Mutating an antibody Fv against an N-acetyltransferase domain protein

The target was an N-acetyltransferase domain-containing protein from Hyphomicrobiales, possibly just one domain of it. The site combined helices, strands and loops, with both hydrophobic and charged side chains.

Target sequence: MERLTVTAPASFDDCLEAAAPSRFIRQAQILMRLKSDTLAIREGDALLAVAYLWPHSDSERELCLALRPAARPHLVALCRFAHLTLSRLAHAGITVSARISPGHRAGERMARLVGMSPDPSSSGLWMIKGIVDDASGRTAVRRRSEQGGSARGGPEPRIAAHRE

Starting Fv: VH: EVQLVESGGGLVQPGGSLRLSCAASGFTILFYAIHWVRQAPGKGLEWVASINELYGVTYYADSVKGRFTISADTSKNTAYLQMNSLRAEDTAVYYCARPLTPSTGSGLGYWGQGTLVTVSS VL: DIQMTQSPSSLSASVGDRVTITCRASQSIYNFLAWYQQKPGKAPKLLIYSASTLQSGVPSRFSGSRSGTDFTLTISSLQPEDFATYYCQQYDSSPLTFGQGTKVEIK

Modelled complex:
Amino acid sequence: MERLTVTAPASFDDCLEAAAPSRFIRQAQILMRLKSDTLAIREGDALLAVAYLWPHSDSERELCLALRPAARPHLVALCRFAHLTLSRLAHAGITVSARISPGHRAGERMARLVGMSPDPSSSGLWMIKGIVDDASGRTAVRRRSEQGGSARGGPEPRIAAHRE
Amino acid sequence: EVQLVESGGGLVQPGGSLRLSCAASGFTILFYAIHWVRQAPGKGLEWVASINELYGVTYYADSVKGRFTISADTSKNTAYLQMNSLRAEDTAVYYCARPLTPSTGSGLGYWGQGTLVTVSS
Amino acid sequence: DIQMTQSPSSLSASVGDRVTITCRASQSIYNFLAWYQQKPGKAPKLLIYSASTLQSGVPSRFSGSRSGTDFTLTISSLQPEDFATYYCQQYDSSPLTFGQGTKVEIK
């Protein structure tokens, strides 16, 4: 049965399992786990993914996703969960960004399924913009407060298309 | 200013029910895990339950699983602990607490004052 | 579940003493350990997180360290306001677990 289980925080063992190991990667992983909101996503006992929401500001998050090969048969369920979660963040006024290698068709398709759009200011940058009400009660898309549209100095996140 | 205020404690008979509230201000509970931690008289700290409302995730200690339910109402910025089938060993001061940062990996930086629950026949 | 074994259960010390409290995790928790101070009738107060990072406003006489699964809280020169109960807590994974506490008493 396709029921995903989510744990928050992701244990650090799960963070390491989902990522390629190295000494320098480990230090970055500790910082990612310490600073980010983290999720481990499973089906049964199988670790499918670890997700990081890195806080660039009170209203901006960067999504970093480490997918395991076991996630492949569950991608629709993962995208459904991500879409719901990103929509909740957007309705709370939070802009979420992700970096996806240009030409990575599977990653780009997943980004569209979860409600993200490519940002014209930077190649490979995808966003779902936060929604804020103005003084008249009209709904508006939150604009970024910093000018720059490039990566903001967190870990270098990528949504990887993992193959077995 | 971040604040957490517990309420709803009191005296209850074994088998009874209470609902505790944790009213938050200075932050939105949508983005932070909210934890209930209890302390029986003269004893140490025991984690009871956690909710991360953003992801729809709840956790319970084995000692309360099936009897307690944690929930949140983001429109009221309040977390709740529904306690059913109470036992004498549930007698404790109940605190709600929030991590230092939005990260689920930081220590519990903010605590309420606690509310006393006494389960006595 | 991760058990946190804290020692000693209590100690008596004089103002100016160096005090060391230890906590052992039953499995690796990396750096995801916090220390709390609690005075009677009050909520716990976060002292240290990430094993060794001092929380804002905590005096520099407090320090934390890690060696494998062994964690240490040190008070370099005990002050009258430091008489309290101290707890460690792991936050690597749920369920979150506390040590049983160490009561630091006068003499």
């Amino acid at each position: 049965m396709e029921r995903l289980t989510v744990t928050a925080p992701a244990s650090f063992d799960d963070c390491l399992e989902a990522a390629a190991p190295s000494r320098f990667i480990r230090q970055a992983q500790i910082l990612m786990r310490l600073k980010s909101d983290t999720l481990a996503i499973r089906e049964g006992d199988a670790l499918l993914a670890v997700a990081y929401l890195w806080p660039h500001s009170d209203s901006e998050r960067e999504l970093c996703l480490a997918l395991r090969p076991a996630a492949r048969p569950h991608l629709v369920a993962l995208c459904r969960f991500a879409h719901l979660t990103l929509s909740r963040l957007a309705h709370a006024g939070i802009t979420v960004s992700a970096r996806i290698s240009p030409g990575h068709r599977a990653g780009e398709r997943m980004a569209r399924l979860v409600g993200m759009s490519p940002d014209p200011s930077s190649s490979g940058l995808w966003m779902i913009k936060g929604i804020v009400d103005d003084a008249s009660g009209r709904t508006a898309v939150r604009r970024r407060s910093e000018q720059g549209g490039s990566a903001r100095g967190g870990p270098e996140p990528r949504i990887a298309a993992h193959r077995e | 200013e971040v604040q957490l205020v517990e309420s709803g404690g009191g005296l209850v008979q074994p088998g009874g029910s209470l609902r505790l509230s944790c009213a938050a201000s200075g932050f939105t509970i949508l983005f932070y895990a909210i934890h209930w931690v209890r302390q029986a008289p003269g004893k140490g700290l025991e984690w009871v339950a956690s909710i991360n409302e953003l992801y729809g995730v709840t956790y319970y200690a084995d000692s309360v699983k099936g009897r307690f339910t944690i929930s949140a109402d983001t429109s009221k910025n309040t977390a709740y602990l529904q306690m059913n089938s109470l036992r004498a060993e549930d007698t404790a001061v109940y605190y709600c607490a929030r991590p230092l940062t939005p990260s689920t990996g930081s220590g519990l930086g903010y605590w309420g004052q606690g509310t006393l629950v006494t389960v006595s026949s | 579940d991760i058990q946190m074994t804290q020692s000693p259960s209590s100690l008596s010390a004089s103002v100016g003493d160096r005090v060391t409290i230890t906590c052992r995790a039953s499995q690796s928790i990396y750096n995801f350990l916090a220390w709390y101070q609690q005075k009677p009738g009050k909520a716990p107060k976060l002292l240290i997180y990430s094993a060794s990072t001092l929380q804002s406003g905590v005096p520099s006489r407090f320090s934390g360290s890690r060696s494998g699964t062994d964690f240490t809280l040190t008070i370099s020169s005990l002050q009258p306001e430091d008489f309290a109960t101290y707890y460690c807590q792991q936050y690597d994974s749920s369920p979150l677990t506390f040590g049983q506490g160490t009561k630091v008493e006068i003499k």

All structures and binding effects here came from a prediction model, not from bench experiments. Numbering runs sequentially along each chain rather than by an antibody scheme. Binder residues are labelled heavy or light, and all others are the target's. Each trial was compared with the reference, the best design up to then.

1. Heavy E to D at position 53, in CDR-H2, shortened an acid that had a salt bridge and a backbone hydrogen bond with R88. Predicted affinity increased, making this the reference. Aspartate kept both interactions, so the contacts did not explain the gain.

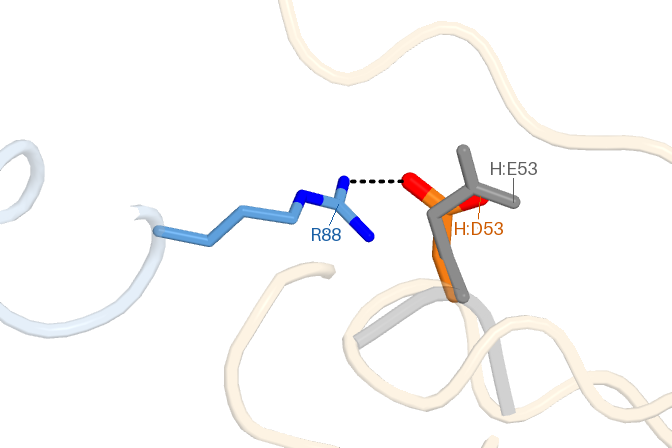
Heavy E to D at position 53 beside R88, with the old side chain gray, the new one orange and target residues blue. Throughout, dashed lines are the polar contacts of just the one model drawn; a bond that most other predictions lack is treated as absent in the text.

2. Heavy CDR-H3 took L to M at position 100 and G to D at position 105. The leucine had no steady contact, and the glycine grazed R33 and L34. The pair came out behind in the prediction and was dropped. Heavy D105 packed on P9 and formed a salt bridge with R33, but heavy D53 lost its bridge and heavy Y55 left F81, perhaps outweighing the addition.

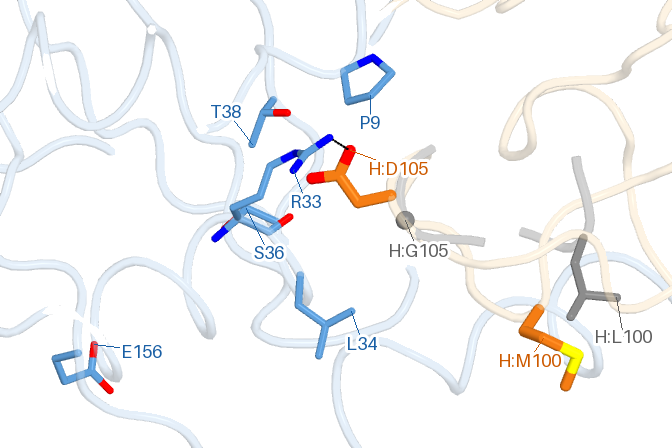
Heavy L to M at position 100 and G to D at position 105, with P9, R33 and L34.

3. Next came heavy N to S at position 52 and P to W at position 102, where the old residues brushed A8 and D37, respectively. This better predicted binder became the reference. The serine made no steady contact and the tryptophan only skimmed D37 and R61. Heavy T104, however, gained hydrogen bonds to S36 and T38, suggesting a better-seated CDR-H3.

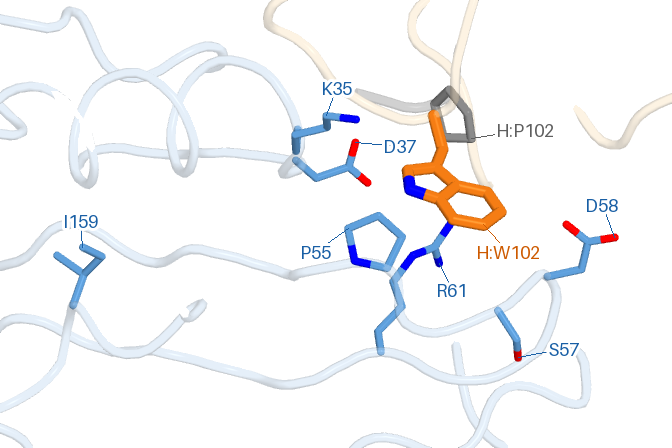
Heavy P to W at position 102, with D37, P55 and R61.

4. Heavy V to M at position 57 and Y to L at position 59 replaced a valine resting on V6 and a tyrosine that packed on T7 and hydrogen-bonded to the V6 and A8 backbone. Predicted affinity decreased, so neither stayed. Methionine reached more surface, including L39, but leucine could not make those bonds. The pose shifted and heavy D53 lost its links to R88, either of which may also have mattered.

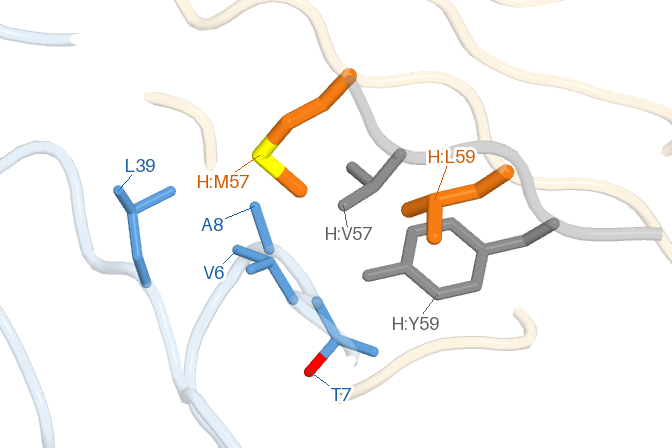
Heavy V to M at position 57 and Y to L at position 59, with V6, T7, A8 and L39.

5. Heavy L to V at position 30 accompanied light S to T at position 50. The leucine lay at the edge of R88 and A92, and the serine against L34. The mutations were expected to reduce affinity and were discarded. Threonine still met L34, but valine lost contact and heavy D53 let go of R88, hinting at a loosening on that side.

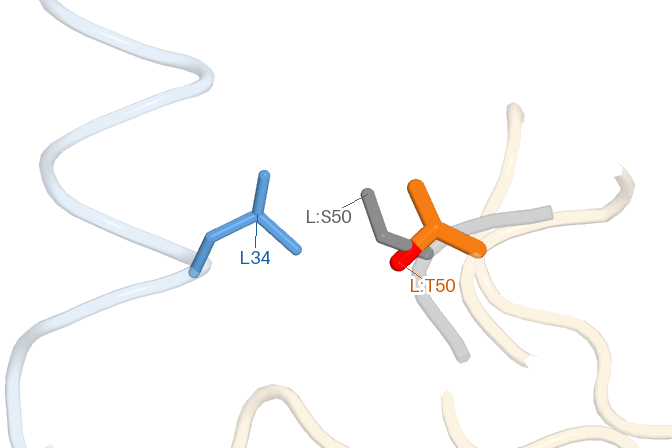
Light S to T at position 50, with L34.

6. The light chain received Y to M at position 30 and S to L at position 93. The tyrosine covered F12, D13 and L16 and hydrogen-bonded to D13, while the serine lightly touched P9, S11 and R33. This was a poorer predicted binder, and the reference stood. Leucine only grazed S11. Methionine reached F12 and I30 but gave up L16 and the D13 bond, a plausible cost.

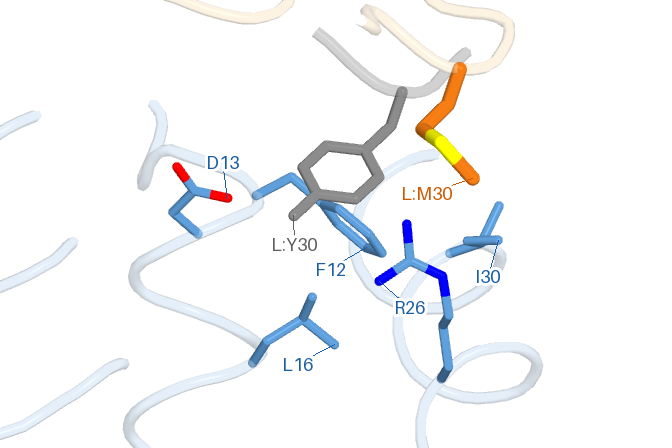
Light Y to M at position 30, with F12, D13, L16 and I30.

7. Heavy CDR-H1 took T to N at position 28, which had no steady contact, and F to L at position 31, which packed on L89, A92 and I94. The design came out ahead in the prediction and became the reference. Asparagine brushed A92, leucine kept only I94, and heavy L30 settled against R88. A smaller hydrophobe may have fitted this edge more comfortably, though neither mutation was isolated.

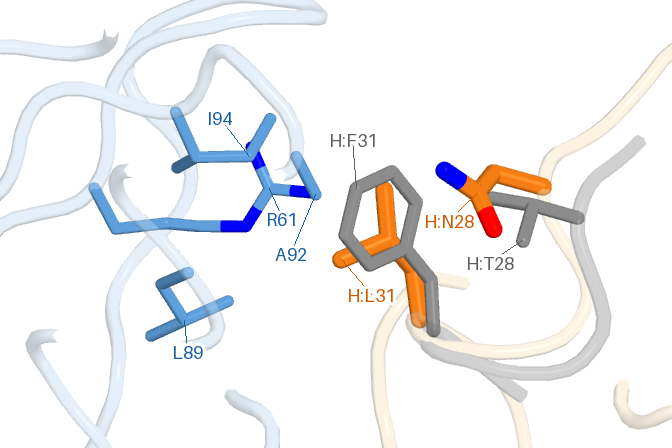
Heavy T to N at position 28 and F to L at position 31, with L89, A92 and I94.

8. Heavy L to N at position 31 and W to I at position 102 replaced residues lying on I94 and R61, respectively. Predicted affinity decreased sharply, and both were rejected. Asparagine hydrogen-bonded to R61, isoleucine moved to P55, and heavy L30 and D53 lost their hold on R88. A polar group probably suited the hydrophobic I94 patch poorly.

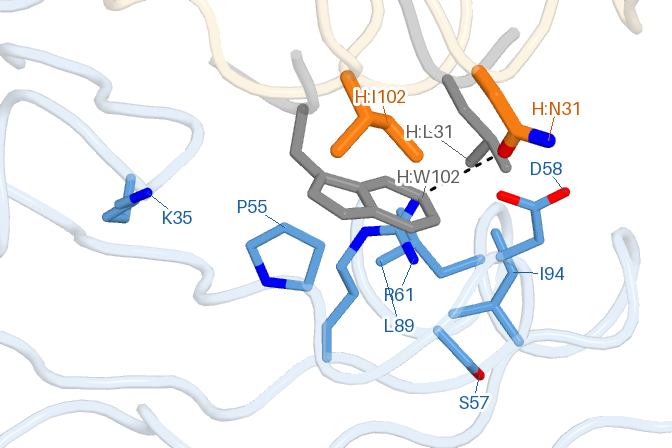
Heavy L to N at position 31 and W to I at position 102, with P55, R61 and I94.

9. Heavy N to T at position 28 and W to P at position 102 restored starting residues, replacing a faint touch on A92 and packing on R61. Predicted affinity was essentially unchanged, and the reference stayed. Threonine made no steady contact and proline rested on P55. Unless their effects cancelled, neither the asparagine nor the tryptophan was essential here.

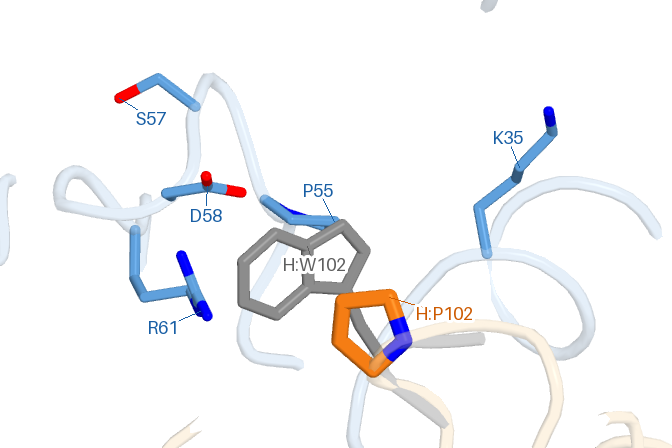
Heavy W to P at position 102, with P55 and R61.

10. Heavy Y to L at position 55 was paired with light D to Q at position 92. The tyrosine sat among A8, L39, L53, F81 and T85 and hydrogen-bonded to D37. The aspartate touched S11 and hydrogen-bonded to the F12 backbone and, through its own backbone, to R33. The result was a much poorer predicted binder and was dropped. Glutamine lost the F12 bond, while leucine reached only V6 and L39, probably underfilling the pocket.

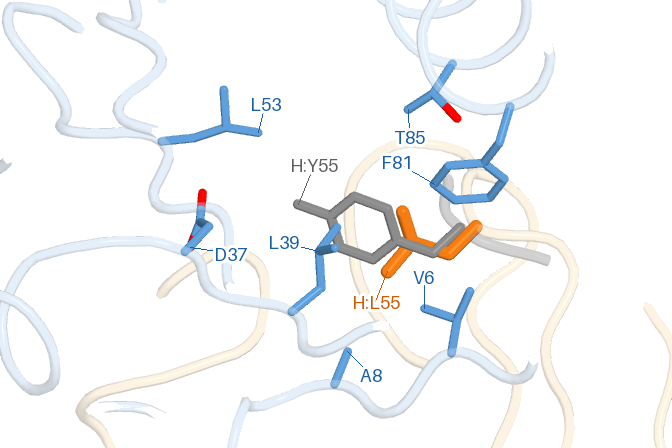
Heavy Y to L at position 55, with D37, L39, L53, F81 and T85.

11. Heavy Y to I at position 55 altered the same pocket residue, alongside heavy Y to F at position 59, where the tyrosine bonded to the A8 backbone. These fell far behind in the prediction and were not kept. Isoleucine touched only L39, and phenylalanine packed on T7 and A8 without a hydrogen bond. With trial 10, this suggested that the pocket wanted tyrosine's reach and hydroxyl, although both trials included a second mutation.

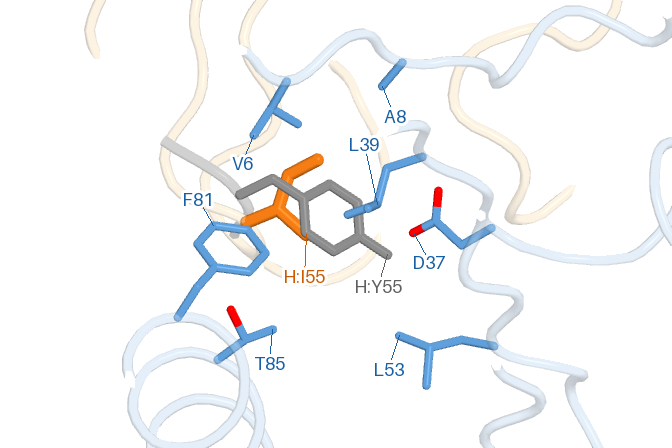
Heavy Y to I at position 55, with D37, L39, L53 and F81.

12. Heavy D to N at position 53 neutralized the acid paired with R88, and light Y to R at position 91 replaced a residue whose backbone bonded to R33. The prediction came out about level, leaving the reference in place. Asparagine only grazed R88, so the salt bridge looked dispensable in this combination. Arginine kept the R33 bond, which needed no particular side chain.

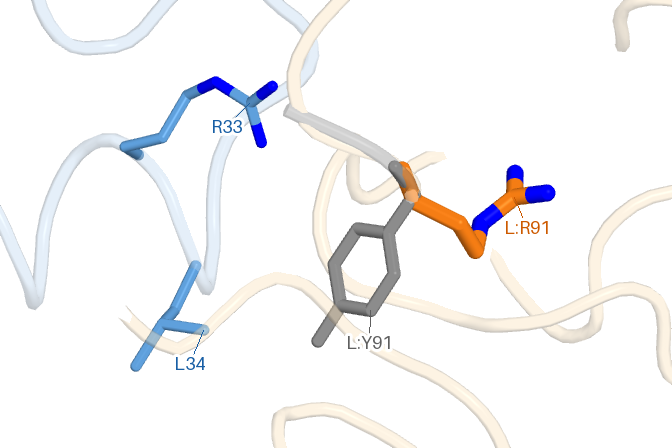
Light Y to R at position 91, with R33 and L34.

13. Heavy T to V at position 104, then resting on D37, came with light Y to L at position 91, the residue bonded to R33. They were expected to enhance affinity and entered the reference. Leucine kept the backbone bond and valine packed on P9, while heavy W102 gained L89 and light S50 gained L34. Better nonpolar packing was a plausible cause.

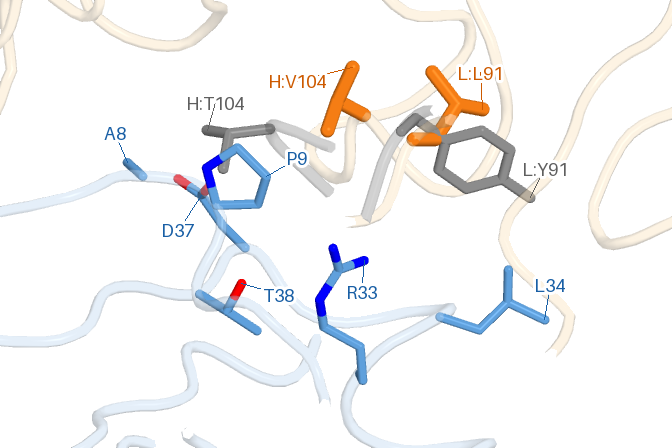
Heavy T to V at position 104 and light Y to L at position 91, with P9, R33 and D37.

14. Heavy Y to N at position 59 and light S to G at position 50 shrank a tyrosine that touched T7 and bonded to A8, and a serine lying on L34. Predicted affinity held about steady, and neither was adopted. Glycine scarcely reached L34. Asparagine preserved the bond to the A8 backbone, unlike leucine or phenylalanine earlier, suggesting that it mattered more than the ring.

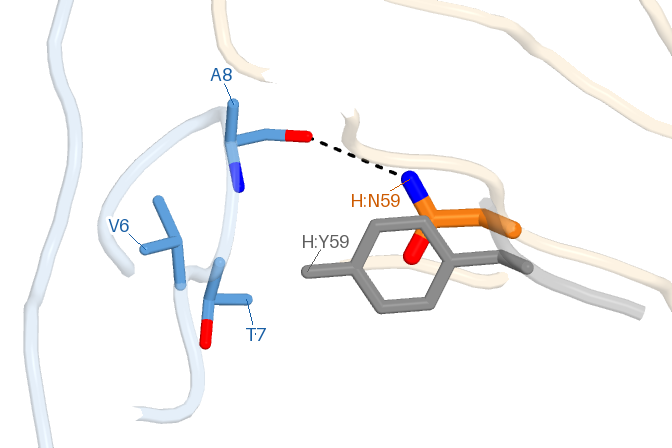
Heavy Y to N at position 59, with V6, T7 and A8.

15. Light F to Y at position 32 added a hydroxyl to a ring packed on F12, I30, R33 and L34, and light S to G at position 94 removed a side chain skimming A8 and P9. Predicted affinity decreased, so the reference was retained. Glycine made no steady contact. Tyrosine bonded to the I30 backbone but left F12, and light Y30 lost packing on D13 and L16. The hydroxyl may have disturbed this aromatic cluster.

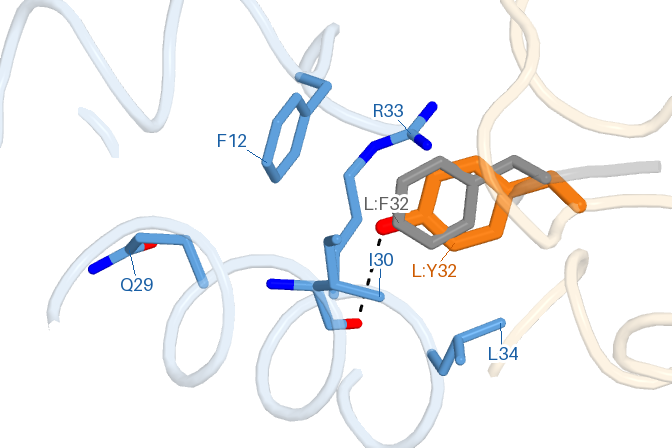
Light F to Y at position 32, with F12, I30, R33 and L34.

16. Heavy L to Y at position 30 and S to F at position 52 enlarged residues that lay on R88 and brushed A8, respectively. The prediction was roughly a tie, and they were not carried forward. Tyrosine hydrogen-bonded to R88 and phenylalanine packed on A8, but heavy D53 lost its R88 bond and heavy Y55 left A8. The new contacts seemed simply to replace old ones.

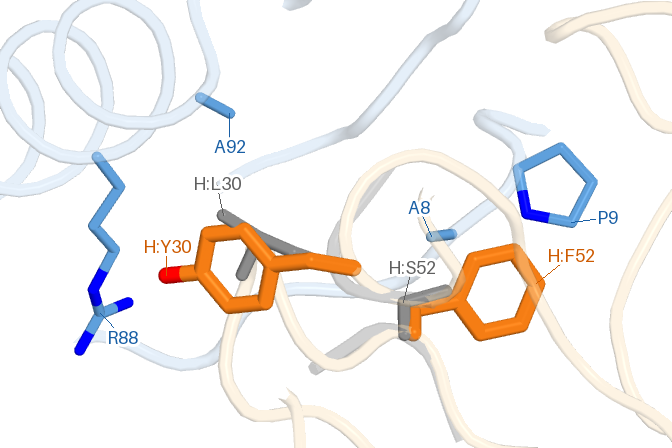
Heavy L to Y at position 30 and S to F at position 52, with A8 and R88.

The best design came from trial 13. It carried heavy N28, L31, S52, D53, W102 and V104 plus light L91, and was a far better predicted binder than the start, with a confidently modelled interface.

Final Fv: VH: EVQLVESGGGLVQPGGSLRLSCAASGFNILLYAIHWVRQAPGKGLEWVASISDLYGVTYYADSVKGRFTISADTSKNTAYLQMNSLRAEDTAVYYCARPLTWSVGSGLGYWGQGTLVTVSS VL: DIQMTQSPSSLSASVGDRVTITCRASQSIYNFLAWYQQKPGKAPKLLIYSASTLQSGVPSRFSGSRSGTDFTLTISSLQPEDFATYYCQQLDSSPLTFGQGTKVEIK

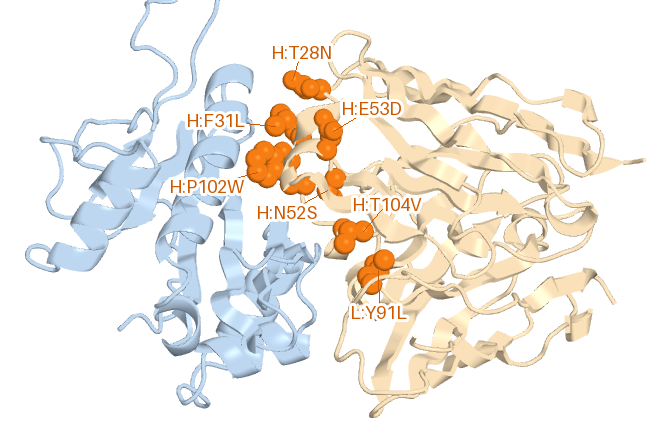
The final complex, with the target pale blue, the binder pale orange and side chains that differ from the start as orange spheres.

For this target, the predictions favored tyrosine at heavy 55, filling the pocket by L39, F81 and T85 while bonding to D37, and a hydrogen-bonding side chain at heavy 59 for the A8 backbone. They favored leucine at heavy 31 against I94, aspartate over glutamate at heavy 53 beside R88, and valine at heavy 104 together with leucine at light 91. Around F12 and R33, they preferred light Y30, F32 and D92 as they were. Since most mutations came in pairs, these assignments were inferences. The things to avoid appeared to be aliphatic residues at heavy 55, a polar residue at heavy 31, a hydroxyl on the light 32 ring, and new contacts that displaced established ones.